A tyrosine on a helix of Csm2, a CRISPR system Cms protein from Holdemanella, stands out in the site considered here. Beside it lie an arginine and a hydrophobic patch of proline, leucine and methionine, and farther along the surface turns polar.

The target sequence is: MEQRKNYTGHGHRTNNHSSQNIEQEIHKIEKPLHIYYADKSKLFLPDGEAYKIAVSFKGITTHQLRKILNQVKLCRQELGNKDANFDDVRNRLFMLLPLSAYNGGREPKLKKIYRFLVEHLNENSITCAKDIEVFDELFTSIVAYHKC

The starting design, a 75-residue minibinder, is: NDDEPESDEDYELSVKNDRAMMEFLSDNAEQVRRDLAAAGGDSEEAAAARKLLRQIAGQMRYVERQAERYRRRHQ

Here is the predicted structure of the unmutated complex.
């Protein structure tokens, strides 16, 4: 199913924060990330997905991206505890969505982060700990390439 | 691995992670509170800020409960 349509007409829209149509913006990954990104070379090679996404984040500071990465790593680490509840950890990871939506309302260039997170974080893409591990690996690579 | 969840190293890492999670949530809440103070009381911006603050508060309570569980179990 085609995800969210494009943001056509952006140059005329007076960079409005209030009236943004985001209900069907984005292609959402609809299979577990550990399956979707089974070929790990796509995550690490210079012409892979992490690199392409890092290039798309031009204009965003590495500090802003590292704050998100730190939260992802904390979620991944929490799953290593025997008392961890996967659904609770997943809900914490999903808090990145409302936080990034809010930040995108304040700084329009940060909407790129929101769109990326909506594509990768949903009930179909994050189904088990391996998916969070893959997401951590992907975002780690994005930050690494962005620093370059 | 399922067999060795509770080394002293694992406990120390869990404490660090919970502290860092609380700091992350607290920093975001502080920024949103500043936005709320700057917004008009009836504005859409104020409503969005209040909603986000409620979501952050819920997650902070969860992290605090987890930290307390780790403390009781380790000590």
């Amino acid at each position: 199913m085609e995800q969210r349509k494009n943001y056509t007409g952006h140059g005329h829209r007076t960079n409005n924060h209030s009236s943004q149509n985001i209900e069907q913006e984005i292609h959402k990954i609809e299979k577990p990330l550990h399956i979707y990104y089974a070929d790990k070379s796509k995550l690490f090679l210079p012409d892979g997905e992490a690199y392409k996404i890092a290039v798309s984040f031009k204009g965003i500071t590495t500090h802003q991206l590292r704050k998100i990465l730190n939260q992802v790593k904390l979620c991944r680490q929490e799953l290593g505890n025997k008392d961890a509840n996967f659904d609770d950890v997943r809900n914490r990871l999903f808090m990145l969505l409302p936080l990034s939506a809010y930040n995108g309302g304040r700084e329009p260039k940060l909407k790129k982060i929101y769109r990326f997170l909506v594509e990768h974080l949903n009930e179909n893409s994050i189904t088990c700990a391996k998916d969070i591990e893959v997401f951590d690996e992907l975002f780690t690579s994005i930050v690494a390439y962005h620093k370059c | 691995n399922d067999d060795e969840p509770e080394s002293d190293e694992d406990y120390e890492l869990s404490v660090k992670n919970d502290r860092a999670m609380m700091e992350f949530l607290s920093d975001n809440a502080e920024q949103v509170r500043r936005d709320l103070a700057a917004a008009g009381g009836d504005s859409e911006e104020a409503a969005a800020a209040r909603k986000l603050l409620r979501q952050i508060a819920g997650q902070m309570r969860y992290v605090e409960r987890q930290a307390e569980r780790y403390r009781r179990r380790h000590q």

All structures and binding outcomes described here come from computational prediction, not from measurement.

The binder lays two helices across the site. Its F24, L52, Q55 and I56 cover the hydrophobic patch, its V32 and D35 meet the tyrosine, target Y102, and its Q66, Y70 and R73 reach the target's acidic E78 and D83. Each candidate makes one mutation in the binder and is compared with the baseline, the best design up to that point.

With Q55→N, predicted binding is much weaker. In the baseline, this glutamine on the second helix rests against target M95 and P98, whereas the candidate cannot be placed reliably on the target. Asparagine keeps the amide but is one carbon shorter, which suggests that reach matters here.

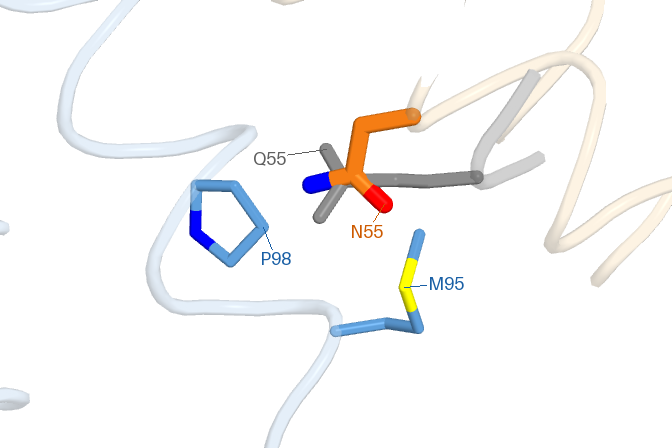
Q55→N near target M95 and P98, with the old side chain in gray, the new one in orange and target residues in blue. Each close-up shows one of several predicted models, with close polar atoms joined by dashes; the discussion ignores those that don't recur across predictions.

E6→V is computed to be favorable. The glutamate, in the binder's opening loop, lies against target K82, while valine finds no lasting partner, and a hydrogen bond from binder S14 to target N81 also disappears. These losses do not explain the gain, but the candidate becomes the baseline.

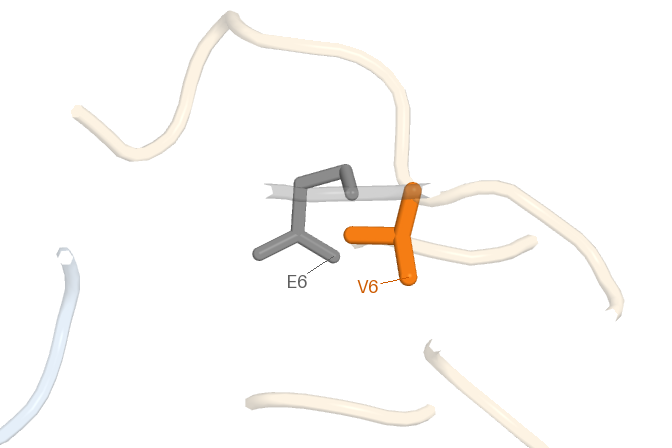
E6→V, with the old binder laid onto the new pose and no target residue close enough to draw.

D35→K is expected to give a far weaker binder. On the first helix, the aspartate hydrogen-bonds to target Y102 and forms a salt bridge with target R106. Lysine reverses the charge and probably repels that arginine, although the candidate has no dependable pose to confirm this.

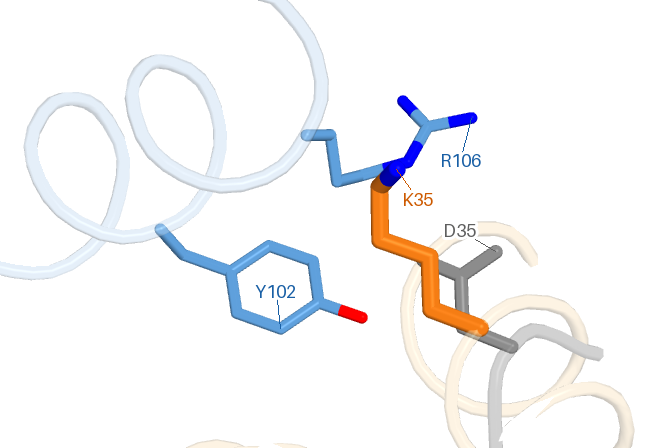
D35→K laid onto the earlier design's pose, beside target Y102 and R106.

The modelled interface deteriorates with R73→M. Near the end of the second helix, arginine forms a salt bridge with target D83, and methionine keeps the contact without the charge pairing. A greasy side chain may be a poor neighbor for this acidic loop residue.

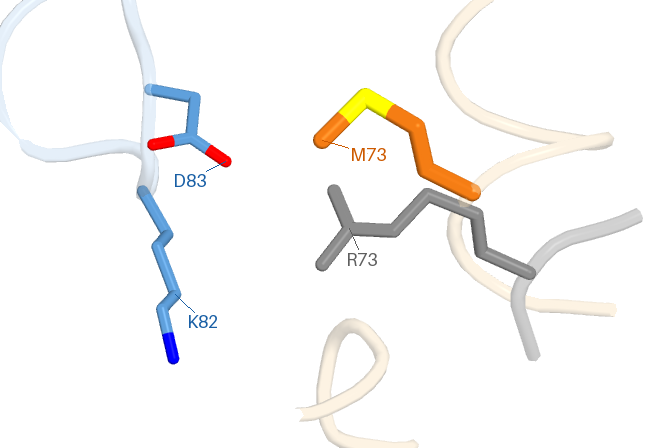
R73→M beside target K82 and D83.

L52→K weakens predicted binding. Leucine, on the second helix, nestles among target P98, L99 and Y102. Lysine still touches the latter two and hydrogen-bonds to the proline's backbone, but the binder shifts: its Q55, Q59 and Y62 each lose a contact, and its D10 approaches the like-charged target D83. The patch seems to accommodate a charge poorly.

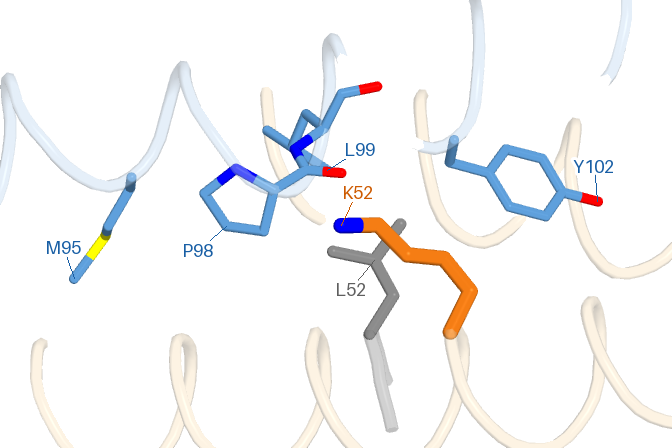
L52→K among target M95, P98, L99 and Y102.

I56→V is computed to be strongly unfavorable. Isoleucine, one turn along the same helix, presses against target L99, and with valine no convincing complex emerges. Both are hydrophobic and branched, so the likely fault is the space left by one missing carbon.

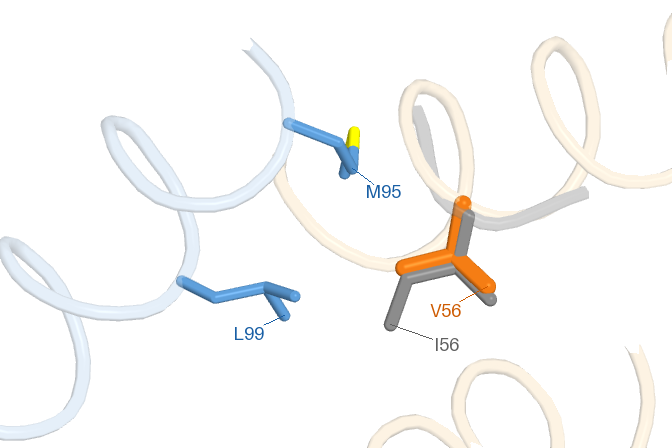
I56→V facing target M95 and L99.

Predicted binding falls sharply with Q66→W. In the current baseline, this second-helix glutamine only grazes target R92, yet the mutation leaves the binder's placement uncertain. A bulky, largely nonpolar ring may not suit such charged surroundings.

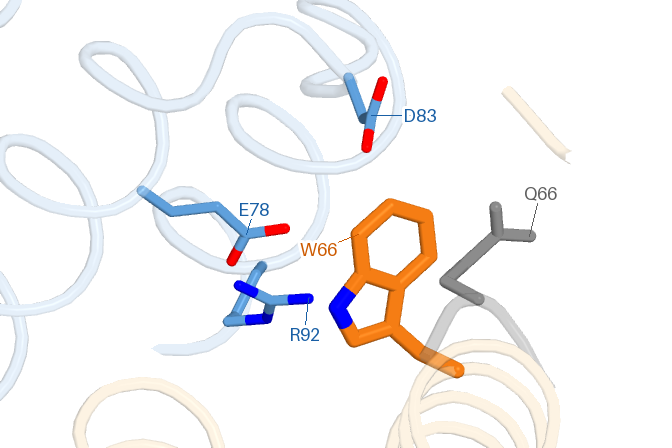
Q66→W near target E78, D83 and R92.

Q66→L is also expected to bind far more weakly. Leucine replaces the same light contact with target R92, and again no reliable pose results. Since leucine is close to glutamine in size, lost polarity is a more plausible common cause than bulk.

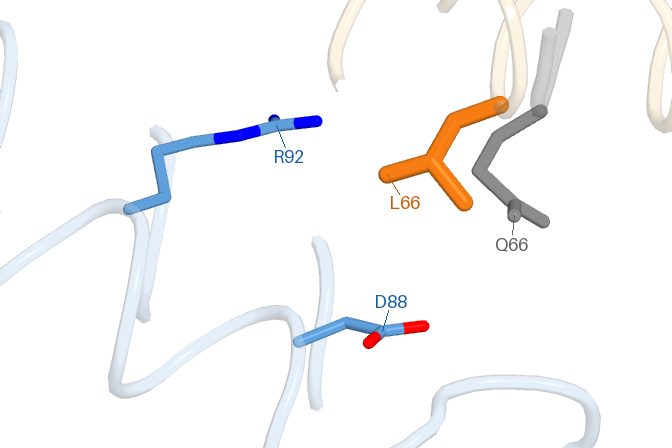
Q66→L near target D88 and R92.

With Q55→G, the modelled interface deteriorates badly. Glycine removes the side chain that meets target M95 and P98, and the candidate has no well-defined position. As with asparagine, too little reach is a likely reason, and glycine may also loosen the helix.

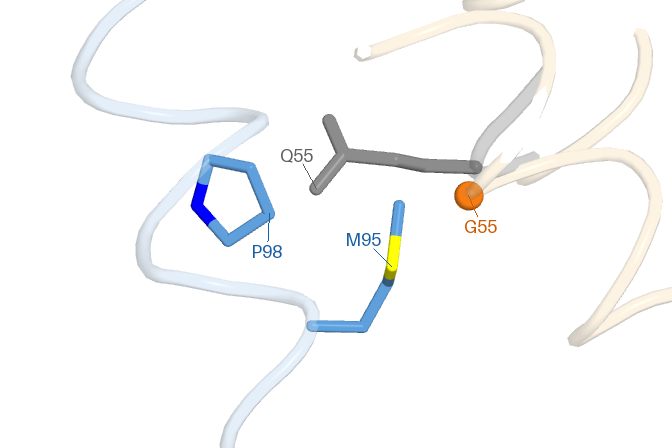
Q55→G beside target M95 and P98.

Q66→Y is computed to be unfavorable. Where glutamine brushes target R92, tyrosine hydrogen-bonds to target E78 and leans on target D88, which gains a salt bridge from binder R69. Meanwhile, binder Q55 loses target P98. The hydroxyl may explain why the penalty is milder than for tryptophan or leucine, but the added contacts do not beat glutamine.

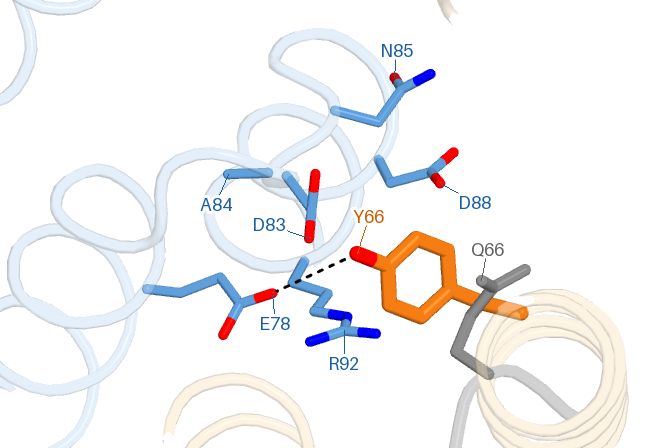
Q66→Y with target E78, D83, A84, N85, D88 and R92.

V32→A makes predicted binding stronger. Valine on the first helix sits against target Y102, and although alanine hardly reaches that ring, binder A48 and A49 on the second helix now meet it. The smaller side chain appears to let the tyrosine settle closer to that helix. This mutation joins E6→V in the baseline.

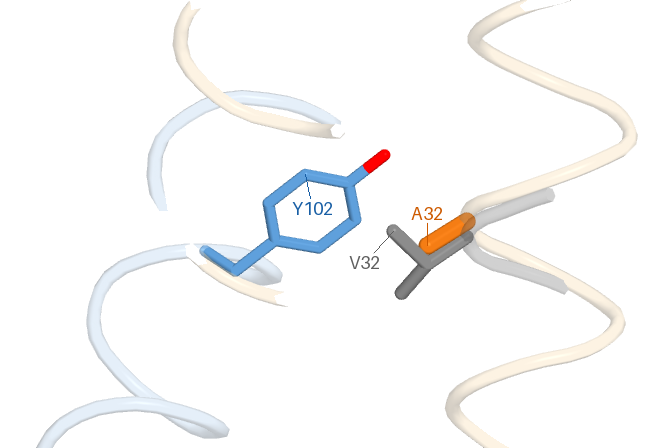
V32→A next to target Y102.

F24→S is expected to produce a weaker binder. From the first helix, phenylalanine spans target Q71, L96 and L99, whereas serine only skims Q71 and L99. Shrinking this side chain probably leaves hydrophobic surface uncovered.

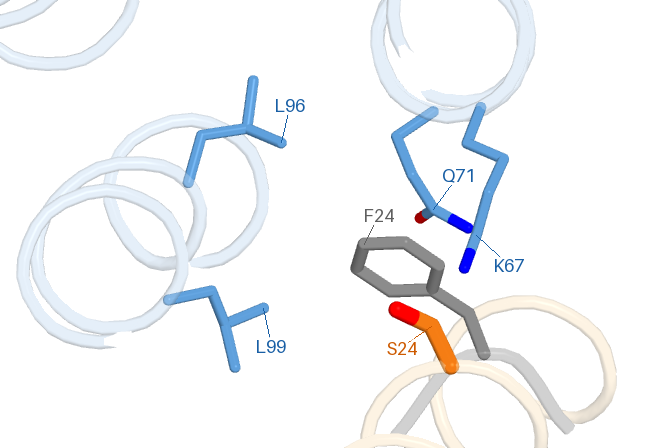
F24→S with target K67, Q71, L96 and L99.

The modelled interface worsens with L52→F. Phenylalanine retains leucine's contacts with target L99 and Y102 but loses target P98, and binder A48 parts from the tyrosine. Together with the lysine result, this suggests that the position needs leucine's shape as well as its hydrophobicity.

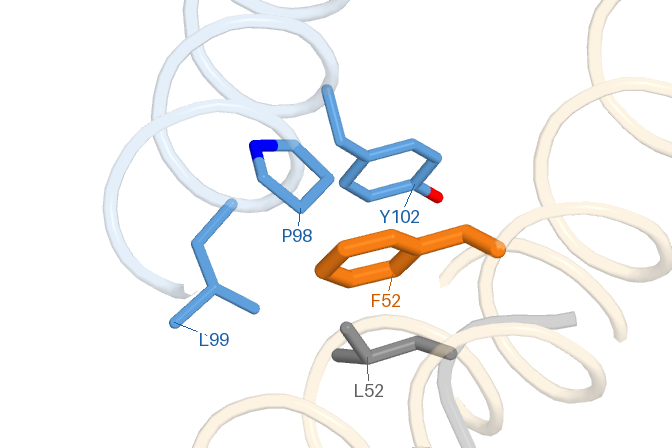
L52→F among target P98, L99 and Y102.

For Q31→R, predicted binding is much weaker. The neutral glutamine on the first helix lies along target R106, while arginine brings a positive charge close to both that residue and target K67. Repulsion is the likely cause. Binder F24 also loses target L96, and binder Y70 loses a hydrogen bond to target N81.

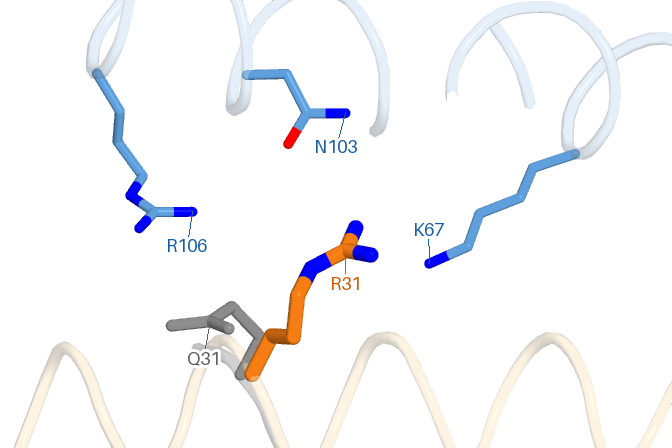
Q31→R near target K67, N103 and R106.

With M21→Y, the modelled interface improves greatly. Both residues rest on target R92 from the first helix, and the only added contact is a distant one, between binder D35 and target Y102. An aromatic ring can offer arginine a broad face and a cation–π attraction, which may help, though the contacts alone do not account for so large a gain. The mutation is carried into the baseline.

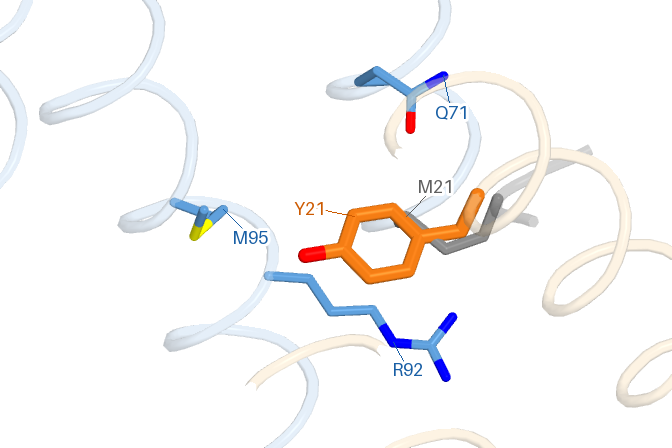
M21→Y with target Q71, R92 and M95.

R73→T leaves predicted binding about the same. Threonine gives up the salt bridge to target D83 and makes no consistent contact. The bridge thus seems dispensable in this baseline, and the earlier penalty may owe more to methionine itself. The baseline keeps arginine.

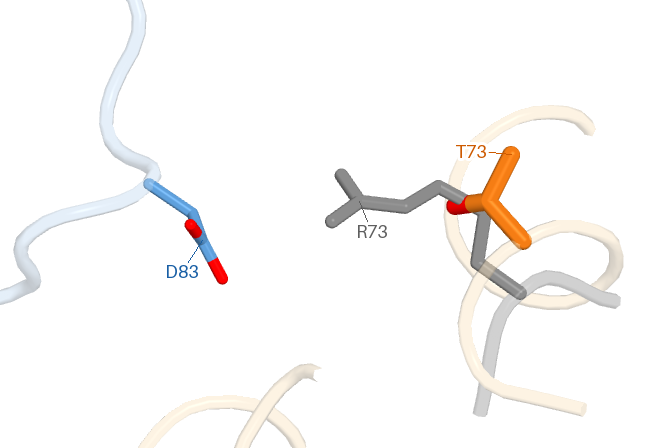
R73→T near target D83.

L13→E is computed to be roughly neutral. Early in the first helix, leucine's packing against target Q77 gives way to a hydrogen bond with the same residue. One interaction apparently offsets the other, and leucine stays.

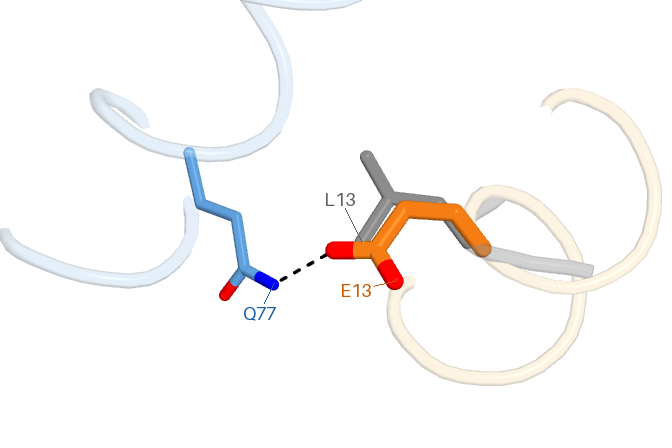
L13→E beside target Q77.

N17→R is expected to bind about as well as the baseline. The first-helix asparagine touches target L74 and hydrogen-bonds to target E78. Arginine keeps the former contact, reaches target Q77 and forms a salt bridge with the glutamate, while binder V63 meets target R92. The cost of ordering and desolvating a long charged side chain may cancel these gains, and the mutation is not kept.

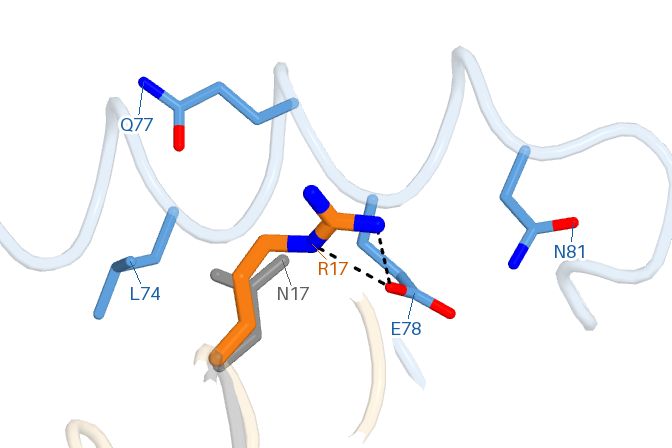
N17→R with target L74, Q77, E78 and N81.

The best design overall is E6→V/M21→Y/V32→A, with a confidently modelled interface and much stronger predicted binding than the start.

Its sequence is: NDDEPVSDEDYELSVKNDRAYMEFLSDNAEQARRDLAAAGGDSEEAAAARKLLRQIAGQMRYVERQAERYRRRHQ

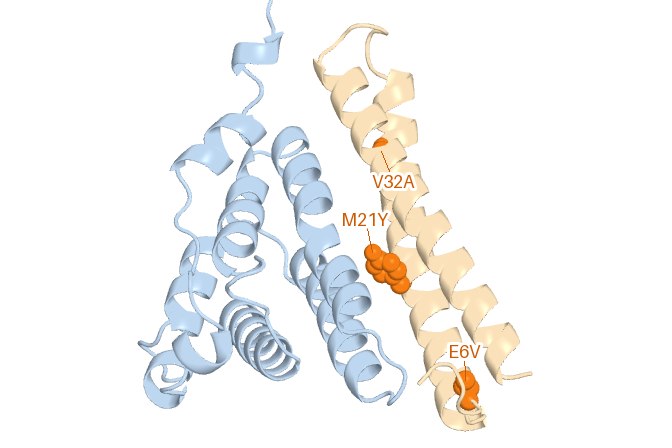
The whole final complex, with the target in pale blue, the binder in pale orange and the side chains of E6→V/M21→Y/V32→A as orange spheres.

The predictions favor a binder that fits closely over the target's hydrophobic patch around P98 and L99. That means a large nonpolar ring at binder position 24, leucine at 52, isoleucine at 56 and the full length of glutamine at 55. Around target Y102 and R106, they favor a small residue at binder position 32, an acid at 35 and neutral glutamine at 31. Near target R92, tyrosine is preferred at binder position 21 and glutamine at 66. Binder positions 13, 17 and 73 each tolerate a polar alternative, and valine is favored over glutamate at 6 for no evident structural reason.

The changes to avoid, by these predictions, are positive charge facing target R106, shorter side chains at binder positions 24, 55 and 56, a charge or a ring at 52, and more hydrophobic replacements at 66 and 73.